# A nanobody against the reductase FabG

A phenylalanine on a loop is the landmark of this site on 3-oxoacyl-[acyl-carrier-protein] reductase, FabG. The starting nanobody surrounds its ring with side chains from the framework and all three CDRs, while CDR2 meets an acidic helix and CDR3 reaches toward glycine-rich loops. The structures and binding changes described here are all computed, and only experiments could confirm them.

Target sequence: MAGLSRLDGKRVLVIGGGGAGIGRSIVRACAAAGAAVVVVDVDAARAAEATDELRAAGHVAHALSGDVRSLEQLEALITGAAERLGGLDILVTVVGGQVAFVPAVKLHEMADEDWDTVYELNLRYVARAVRHVLRLFLEQGTGGNIVSIGSVTGFMAAPKQAGYGAAKAGLYSLARTVAAEYAADGIRMNVVAGGAISTAVNTGSSDAWVPEIPAGRYGTSEEMAAAAVYLASDEARYVTGQQIVLDGGVSVRGPFPE

Starting nanobody: QVQLQESGGGLVQAGGSLRLSCAASGRTDIIDFMGWFRQAPGKEREFVAAIRLKSGSTNYADSVKGRFTISRDNAKNTVYLQMNSLKPEDTAVYYCAAQSYLGAGDDGVYWGQGTQVTVSS

Modelled complex:
């Protein structure tokens, strides 16, 4: 192999790649690793900005826009991405997060509408996208690779984030089942599980969590992207059904003093 | 692209009222929430109130419950924050924000320029 984390000749779809955070860093890193990329965002201008940047640097990139909450739009985005790329090798799902306007409350105070929002954006669309991509991968007969953005809240207690944590726990379960069912077809699914990650638009306004992080800092979008490229690459060909945890040590420090 | 235009800030005596407005333009079809954050000098930006545009359901920070009311006019793509019983600690720059469901954290949030609210004692 010419080097680690190479995606030369790979055809990558990034759902949620137009923003200024983790998704943008992933599309940059995939393109820098030699991939042809389709960037999906609900905001067509953000998708275009991301792909214009990549094209100006000499990369193959295409923009599509649509709303992942619509099954019809989501399936059309995947089919359209495969059309632009001449097929598809890698799916990256980035859309999600603790929605800024969904209140952080204890479970007994969480509105059903907020549950639906969190579930839809963090798990349901991923399951739908994975289902459609699996059909495509099997039809192509060339294997495939799926990388989803997760969170430590899927396996650690996170007060006032029960819905988000439940959805991210479901994502790990989905990845294990897909891995077991499709490994013989050359298809992998893995998760990049983030802890506290600072993005370009994140003000860093709450430093209260830094003392709880053994590494003494938030992670970066570029660090998340590096893990995604590794999992997407052939160097990770024996890694499936797993998560790589990028949390600066939060999840492994234990309760022992000093 | 989504653009937000705030208005209605100003100087008011403690106990008084102000009404803030925020008009959205551009790709308003992708906005699911609109609301308000505020930032006092030397403090972190904090959540104030939000409204889900489709259902009209609202949410408020504990510090403003019972005093502030958020409302919407979907025909004008505008939200309002009625601020009653104002206190000096409400003094801040108030930012309108809009969120689509499609951001990872802050990626889906669009911000206005901010409007100053000053409450004199």
């Amino acid at each position: 192999m010419a080097g680690l984390s190479r995606l030369d000749g790979k055809r990558v779809l990034v759902i949620g790649g137009g923003g200024a955070g983790i998704g943008r860093s992933i599309v940059r890193a995939c393109a820098a690793a030699g991939a042809a990329v389709v960037v999906v965002d609900v905001d067509a201008a953000r998708a275009a900005e991301a792909t214009d940047e990549l094209r100006a640097a000499g990369h193959v990139a295409h923009a599509l826009s649509g709303d992942v909450r619509s099954l019809e739009q989501l399936e059309a985005l995947i089919t359209g991405a495969a059309e632009r790329l001449g097929g598809l090798d890698i799916l990256v799902t980035v859309v999600g997060g603790q929605v800024a306007f969904v209140p952080a409350v204890k479970l007994h105070e969480m509105a059903d509408e907020d549950w639906d929002t969190v579930y839809e954006l963090n798990l349901r669309y991923v399951a739908r996208a994975v289902r459609h991509v699996l059909r495509l991968f099997l039809e192509q007969g060339t294997g495939g690779n799926i990388v989803s953005i997760g969170s430590v809240t899927g396996f650690m207690a996170a007060p006032k984030q029960a819905g988000y944590g439940a959805a991210k726990a479901g994502l790990y379960s989905l990845a294990r089942t897909v891995a077991a069912e499709y490994a013989a077809d050359g298809i992998r699914m893995n998760v990049v599980a983030g802890g506290a990650i600072s993005t370009a638009v994140n003000t860093g306004s709450s430093d209260a969590w830094v003392p709880e992080i053994p590494a003494g800092r938030y992670g970066t979008s570029e660090e998340m992207a590096a893990a995604a490229v590794y999992l997407a690459s052939d160097e990770a060909r024996y890694v499936t059904g797993q998560q790589i945890v990028l949390d600066g040590g939060v999840s492994v420090r234990g309760p022992f003093p000093e | 692209q989504v653009q937000l235009q705030e208005s209605g800030g100003g100087l008011v005596q403690a106990g008084g009222s102000l009404r803030l407005s925020c008009a959205a333009s551009g790709r308003t079809d992708i906005i699911d929430f609109m609301g308000w954050f505020r930032q006092a000098p030397g403090k972190e930006r904090e959540f104030v109130a939000a409204i889900r545009l489709k259902s009209g359901s609202t949410n408020y920070a504990d510090s403003v419950k019972g005093r502030f009311t958020i409302s919407r006019d979907n025909a004008k793509n505008t939200v309002y924050l009625q601020m009653n019983s104002l206190k000096p600690e409400d003094t801040a720059v108030y930012y309108c924000a809009a969120q689509s469901y499609l951001g990872a954290g802050d990626d889906g949030v669009y911000w206005g320029q901010g409007t100053q609210v000053t409450v004199s004692s």

Numbering runs sequentially along each chain and follows no antibody scheme.

## CDR3 and the acidic helix

The first variant combines Y101E and G108S in CDR3. Binder Y101 lies against target R69, T117 and L121 and hydrogen bonds to T117, while binder G108 only grazes target R46. Predicted binding is essentially unchanged, so the starting design remains the running best. The glutamate keeps the T117 hydrogen bond and forms a salt bridge with R69 but gives up L121, and the serine adds little contact. The new charge pair may roughly repay the lost packing.

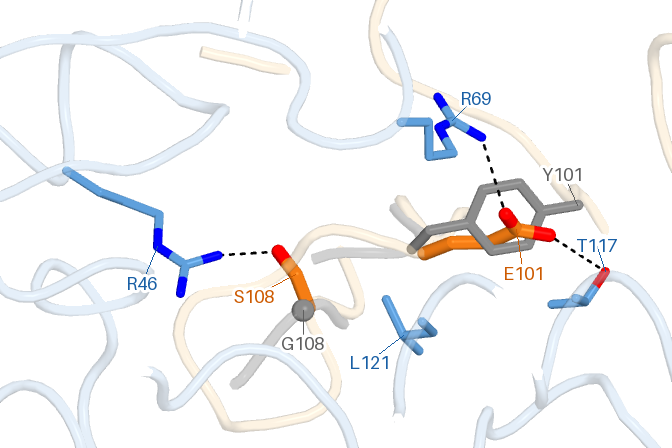
Y101E and G108S beside target R46, R69, T117 and L121, with old side chains in gray, new ones in orange and target residues in blue. Here and below, any dashes link polar atoms that lie close in one sampled model; some don't hold up in repeat predictions, and the text doesn't count them.

Next comes D107T. This CDR3 aspartate rests on target G19 and hydrogen bonds to the backbone of G21, while its own backbone bonds to target R46. The variant is predicted to bind worse. It cannot be placed reliably, so its contacts are unknown, but a neutral, branched threonine is plausibly a poor substitute for a carboxylate beside backbone amides.

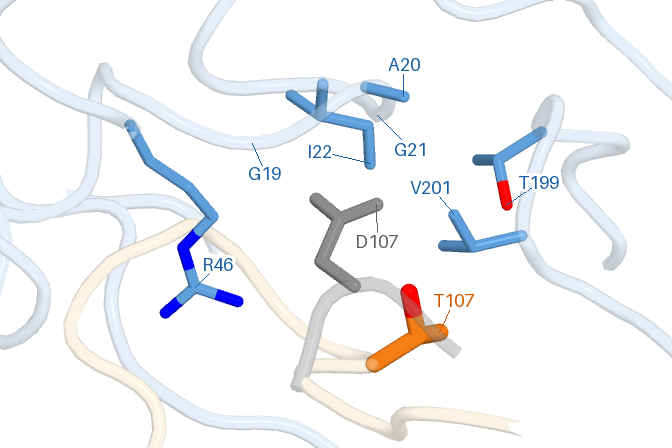
D107T with target G19, G21 and R46.

R52I replaces a CDR2 arginine that leans on target E113, forms salt bridges with E113 and D114, and hydrogen bonds to T117. The calculation disfavors it. Again no trustworthy pose emerges, although the chemistry suggests a reason: isoleucine offers this acidic helix neither charge nor a side-chain hydrogen bond.

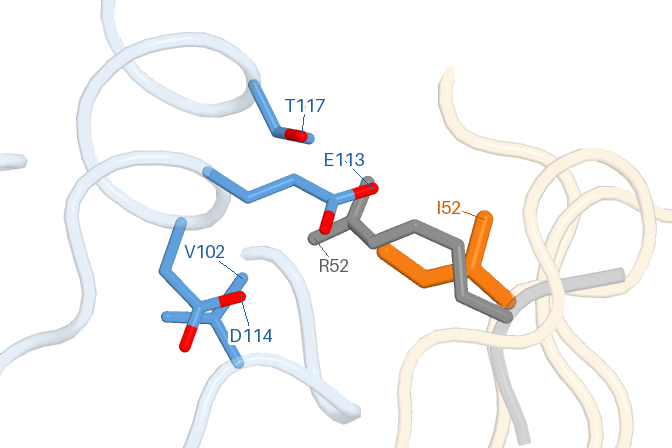
R52I with target V102, E113, D114 and T117.

Back in CDR3, L102N changes a leucine that sits against target V42. Predicted affinity is higher, and this variant becomes the running best. The asparagine still touches V42 and now also packs against target D41 and hydrogen bonds to it. An amide of about leucine's size seems to suit a spot where hydrophobic and acidic groups lie side by side.

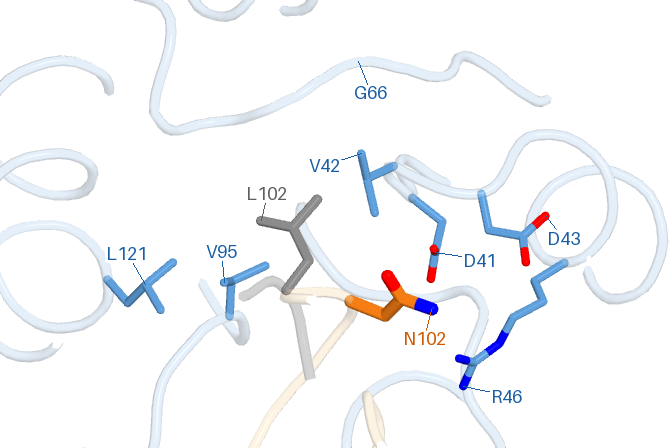
L102N with target D41, V42, D43 and their neighbors.

With N102 in place, D107Q alters the aspartate that contacts target G19, G21 and R46. Predicted binding is much weaker, and there is no dependable pose to inspect. Glutamine and threonine differ in shape but both remove the charge, so the glycine-rich loop may prefer a short, negative side chain.

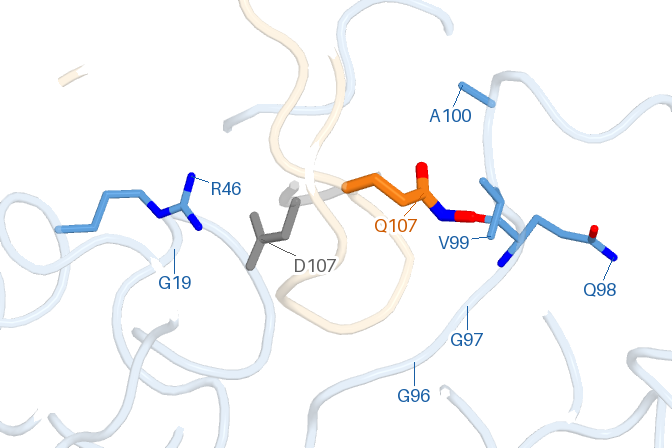
D107Q with target G19, R46 and the stretch from G96 to A100.

## Around the phenylalanine loop

The following variant edits each CDR, with F33W, S57K and S100P. Binder F33 lies against target F101, S57 hydrogen bonds to target E113, and S100 just brushes target V42. The combination is predicted to bind more weakly. The tryptophan stays on F101 and the proline settles against V42, but the lysine only skims target A111 and E113. Binder S55 also loses its bond to E113, and binder Y101 loses its packing on target T117 and L121. These losses along the helix may outweigh new contacts from binder N59 and D106 to the phenylalanine loop.

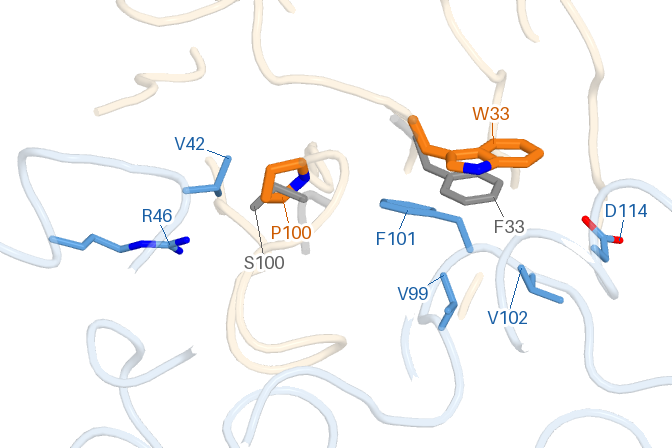
F33W and S100P with target V42, V99, F101 and V102.

S57K and S100P are then tried without F33W, replacing the same serines beside target E113 and V42. This pair is strongly disfavored by the calculation. The lysine again fails to replace the E113 hydrogen bond, and while the proline packs against V42, binder N102 loses hold of target D41 and binder Y101 stops packing on T117. Proline may distort CDR3, though the two edits cannot be separated. The comparison also suggests that tryptophan softened the loss in the preceding variant.

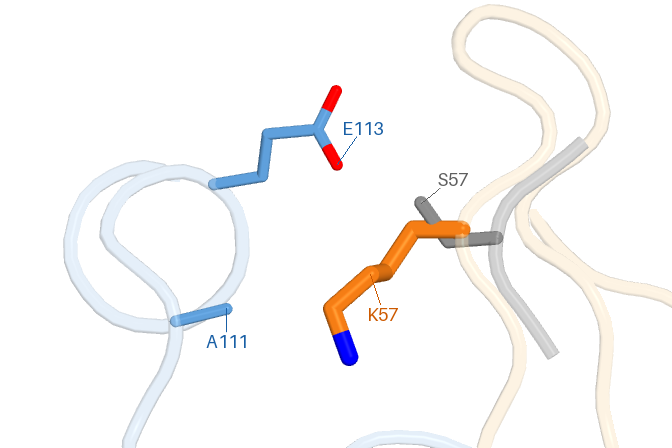
S57K with target A111 and E113.

D106E and V109Y both enlarge CDR3 side chains. Binder D106 rests on target V201, and V109 scarcely reaches target A100. Predicted affinity is lower. The glutamate adds target T199, and the tyrosine lies against A100, F101 and V201 and bonds to the A100 backbone. Meanwhile binder Q99 loses its own bond to that backbone, and framework E44 leaves target S206. The tyrosine may compete with Q99, but the contacts do not clearly explain the result.

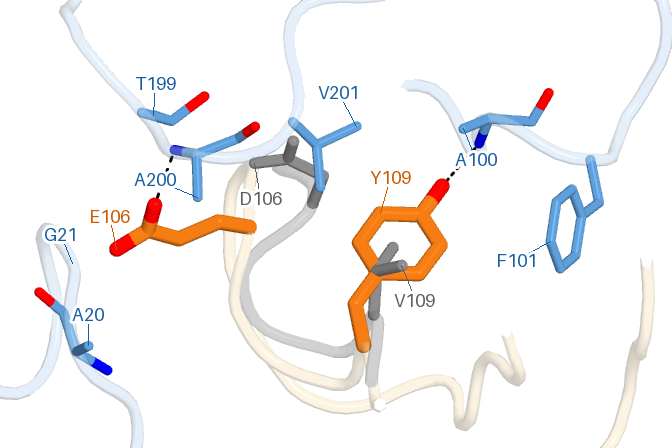
D106E and V109Y with target A100, F101, T199 and V201.

## The middle of CDR3 and the charged flanks

Y101I and G103S come next. In the running best, binder Y101 touches target R69, V99, T117 and L121, and G103 makes a backbone-to-backbone hydrogen bond with target G96. The pair is predicted to bind more tightly, and both edits are carried forward with L102N.

The isoleucine keeps only R69 and V99, while the serine preserves the G96 bond and adds one to target R46. Between them, binder N102 moves from target D41 to hydrogen bond with D67 and pack against D67 and V68. The gain could come from the serine's added bond, from this rearrangement, or from both.

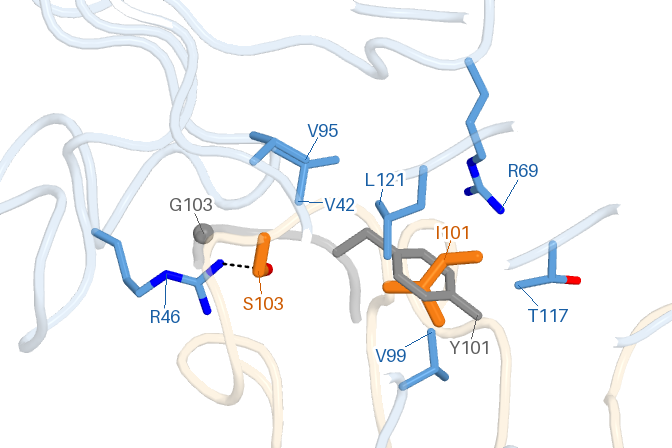
Y101I and G103S with target R46, R69, V99, T117 and L121.

R52S shortens the arginine that engages target E113, D114 and T117 and, in this running best, also bonds to the E113 backbone. Binding is predicted to be far weaker. The serine hardly reaches E113, and binder K54 now sits near target R69, a likely repulsion. Since a hydrophobic and a polar replacement both fare poorly, arginine's reach and positive charge are probably what count.

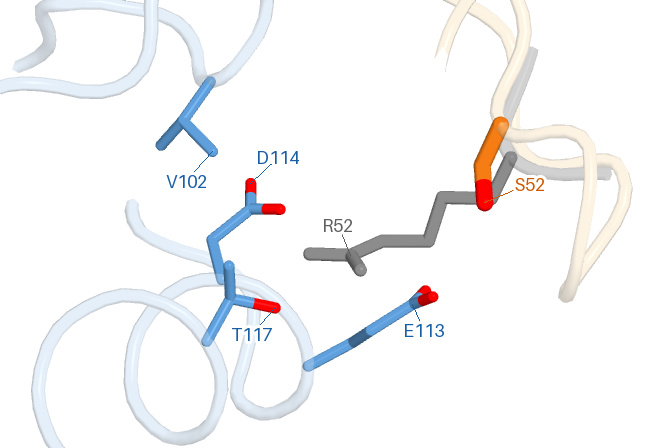
R52S with target E113, D114 and T117.

Another variant brings together F33Y, S103A and G108R. Binder F33 contacts target V99 and F101, S103 bonds to target R46 and G96, and G108 lies at the fringe of R46. Predicted affinity is much lower, and the pose is too uncertain to read. Alanine removes a hydrogen-bonding hydroxyl, arginine could repel R46, and tyrosine may push a hydroxyl into a hydrophobic contact. Any of these could contribute.

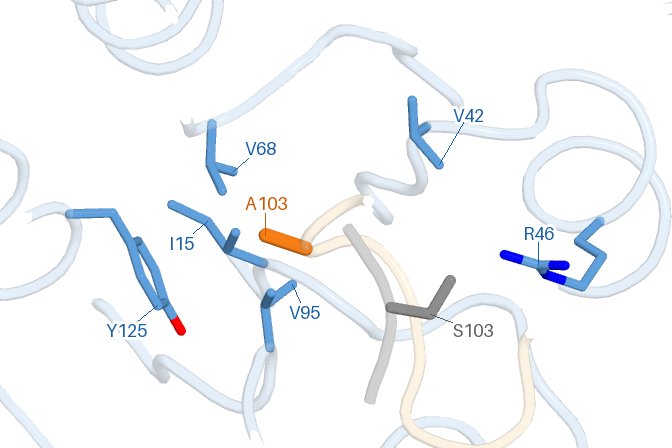
S103A, with the variant laid onto the earlier design's pose, near target V42, R46, V68 and V95.

## The framework face and its CDR rim

R27N, G35A and N59H edit CDR1 and CDR2. Binder R27 makes glancing contact with target V42 and A44, G35 only just meets target F101, and N59 rests on target P103. The calculation favors this variant, which becomes the running best.

The alanine's methyl group now packs against F101, the histidine stays on P103, and the asparagine merely grazes target D43. Binder I101 gains target L121, while binder F47 and A50 lose F101 and binder F33 loses V99. The target's ring may be seated better against the alanine, but no single edit can be credited.

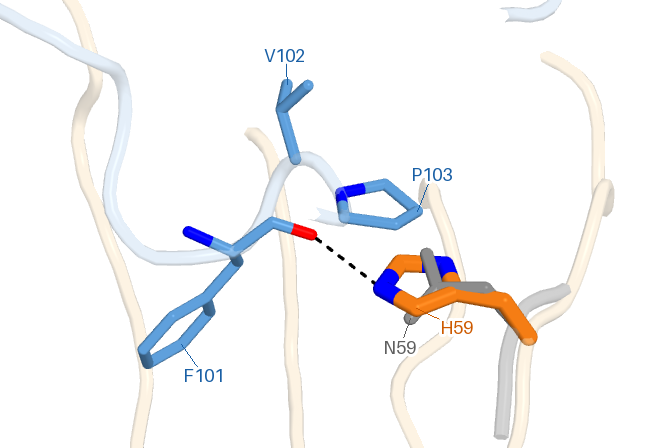
N59H with target F101, V102 and P103.

On that background come S57K, H59N and V109Y. Binder S57 hydrogen bonds to target E113, H59 lies on target P103, and V109 lightly touches target F101. This variant is predicted to bind far worse. The lysine does form salt bridges with target E113 and D114, the asparagine keeps P103, and the tyrosine meets target V99 and V201. However, despite other new contacts along the phenylalanine loop, binder A35 and F37 lose F101, and binder R52 no longer packs against E113. The tyrosine's bulk may be shifting the ring out of its pocket.

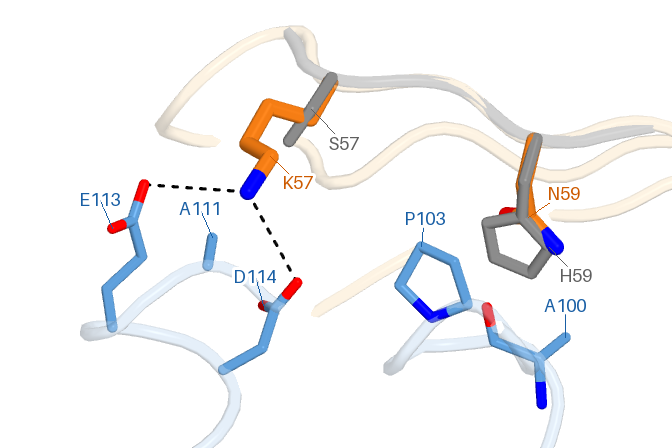
S57K and H59N, with the old binder laid onto the new pose, near target P103, E113 and D114.

S57K and H59N, at the positions facing target E113 and P103, are also combined with I31L, which changes a CDR1 residue with no persistent target contact. Predicted binding is weaker. The leucine likewise finds no steady partner, the asparagine stays on P103, and the lysine pairs with target D114. That salt bridge may not make up for the serine's hydrogen bond. Every variant containing S57K is disfavored, although the edit is never tested alone.

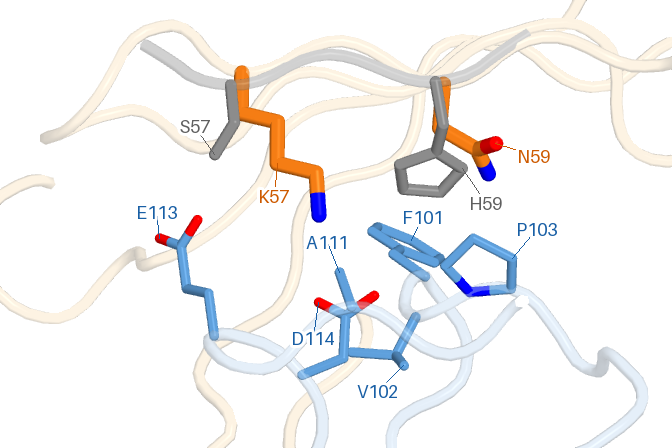
H59N and S57K with target F101, P103, E113 and D114.

## The whole interface

The best design overall carries R27N, G35A, N59H, Y101I, L102N and G103S. It is predicted to bind far better than the starting nanobody, with moderate confidence in the modelled interface.

Final nanobody: QVQLQESGGGLVQAGGSLRLSCAASGNTDIIDFMAWFRQAPGKEREFVAAIRLKSGSTHYADSVKGRFTISRDNAKNTVYLQMNSLKPEDTAVYYCAAQSINSAGDDGVYWGQGTQVTVSS

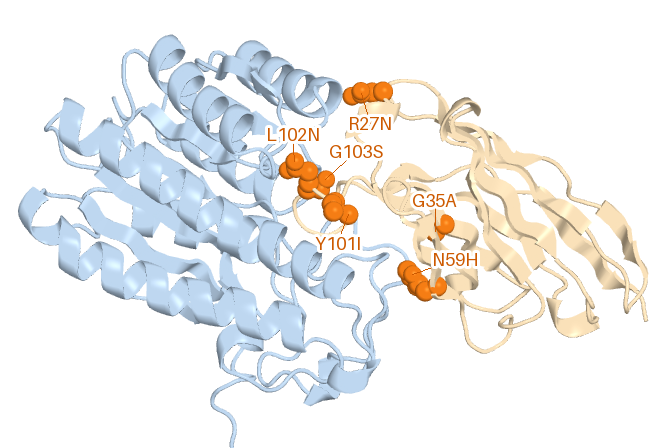
The final complex, with the target in pale blue, the binder in pale orange and side chains that differ from the start as orange spheres.

The predictions favor a close-fitting pocket for target F101, built from the binder's aromatic F33 and F37, its small A35 and A97, and Q99, which bonds to the target backbone. Binder H59 covers neighboring target P103. At the acidic helix, they favor arginine at binder position 52 to pair with target E113 and D114, supported by short hydrogen-bonding serines at 55 and 57.

In CDR3, the favored set is compact and largely polar: asparagine at 102 beside target V42 and D67, serine at 103 toward target R46, and aspartate at 107 against the glycine-rich loop. Binder position 101 need not be aromatic, and isoleucine serves there alongside S103.

The clearest things to avoid are replacements of binder R52 or D107, where single edits lower predicted affinity. Lysine at 57, proline at 100, tyrosine at 109 and the trio of F33Y, S103A and G108R are also suspect, though that evidence comes only from combined edits. In these predictions, extra contacts from larger side chains tend not to pay when existing hydrogen bonds or the F101 pocket are disturbed.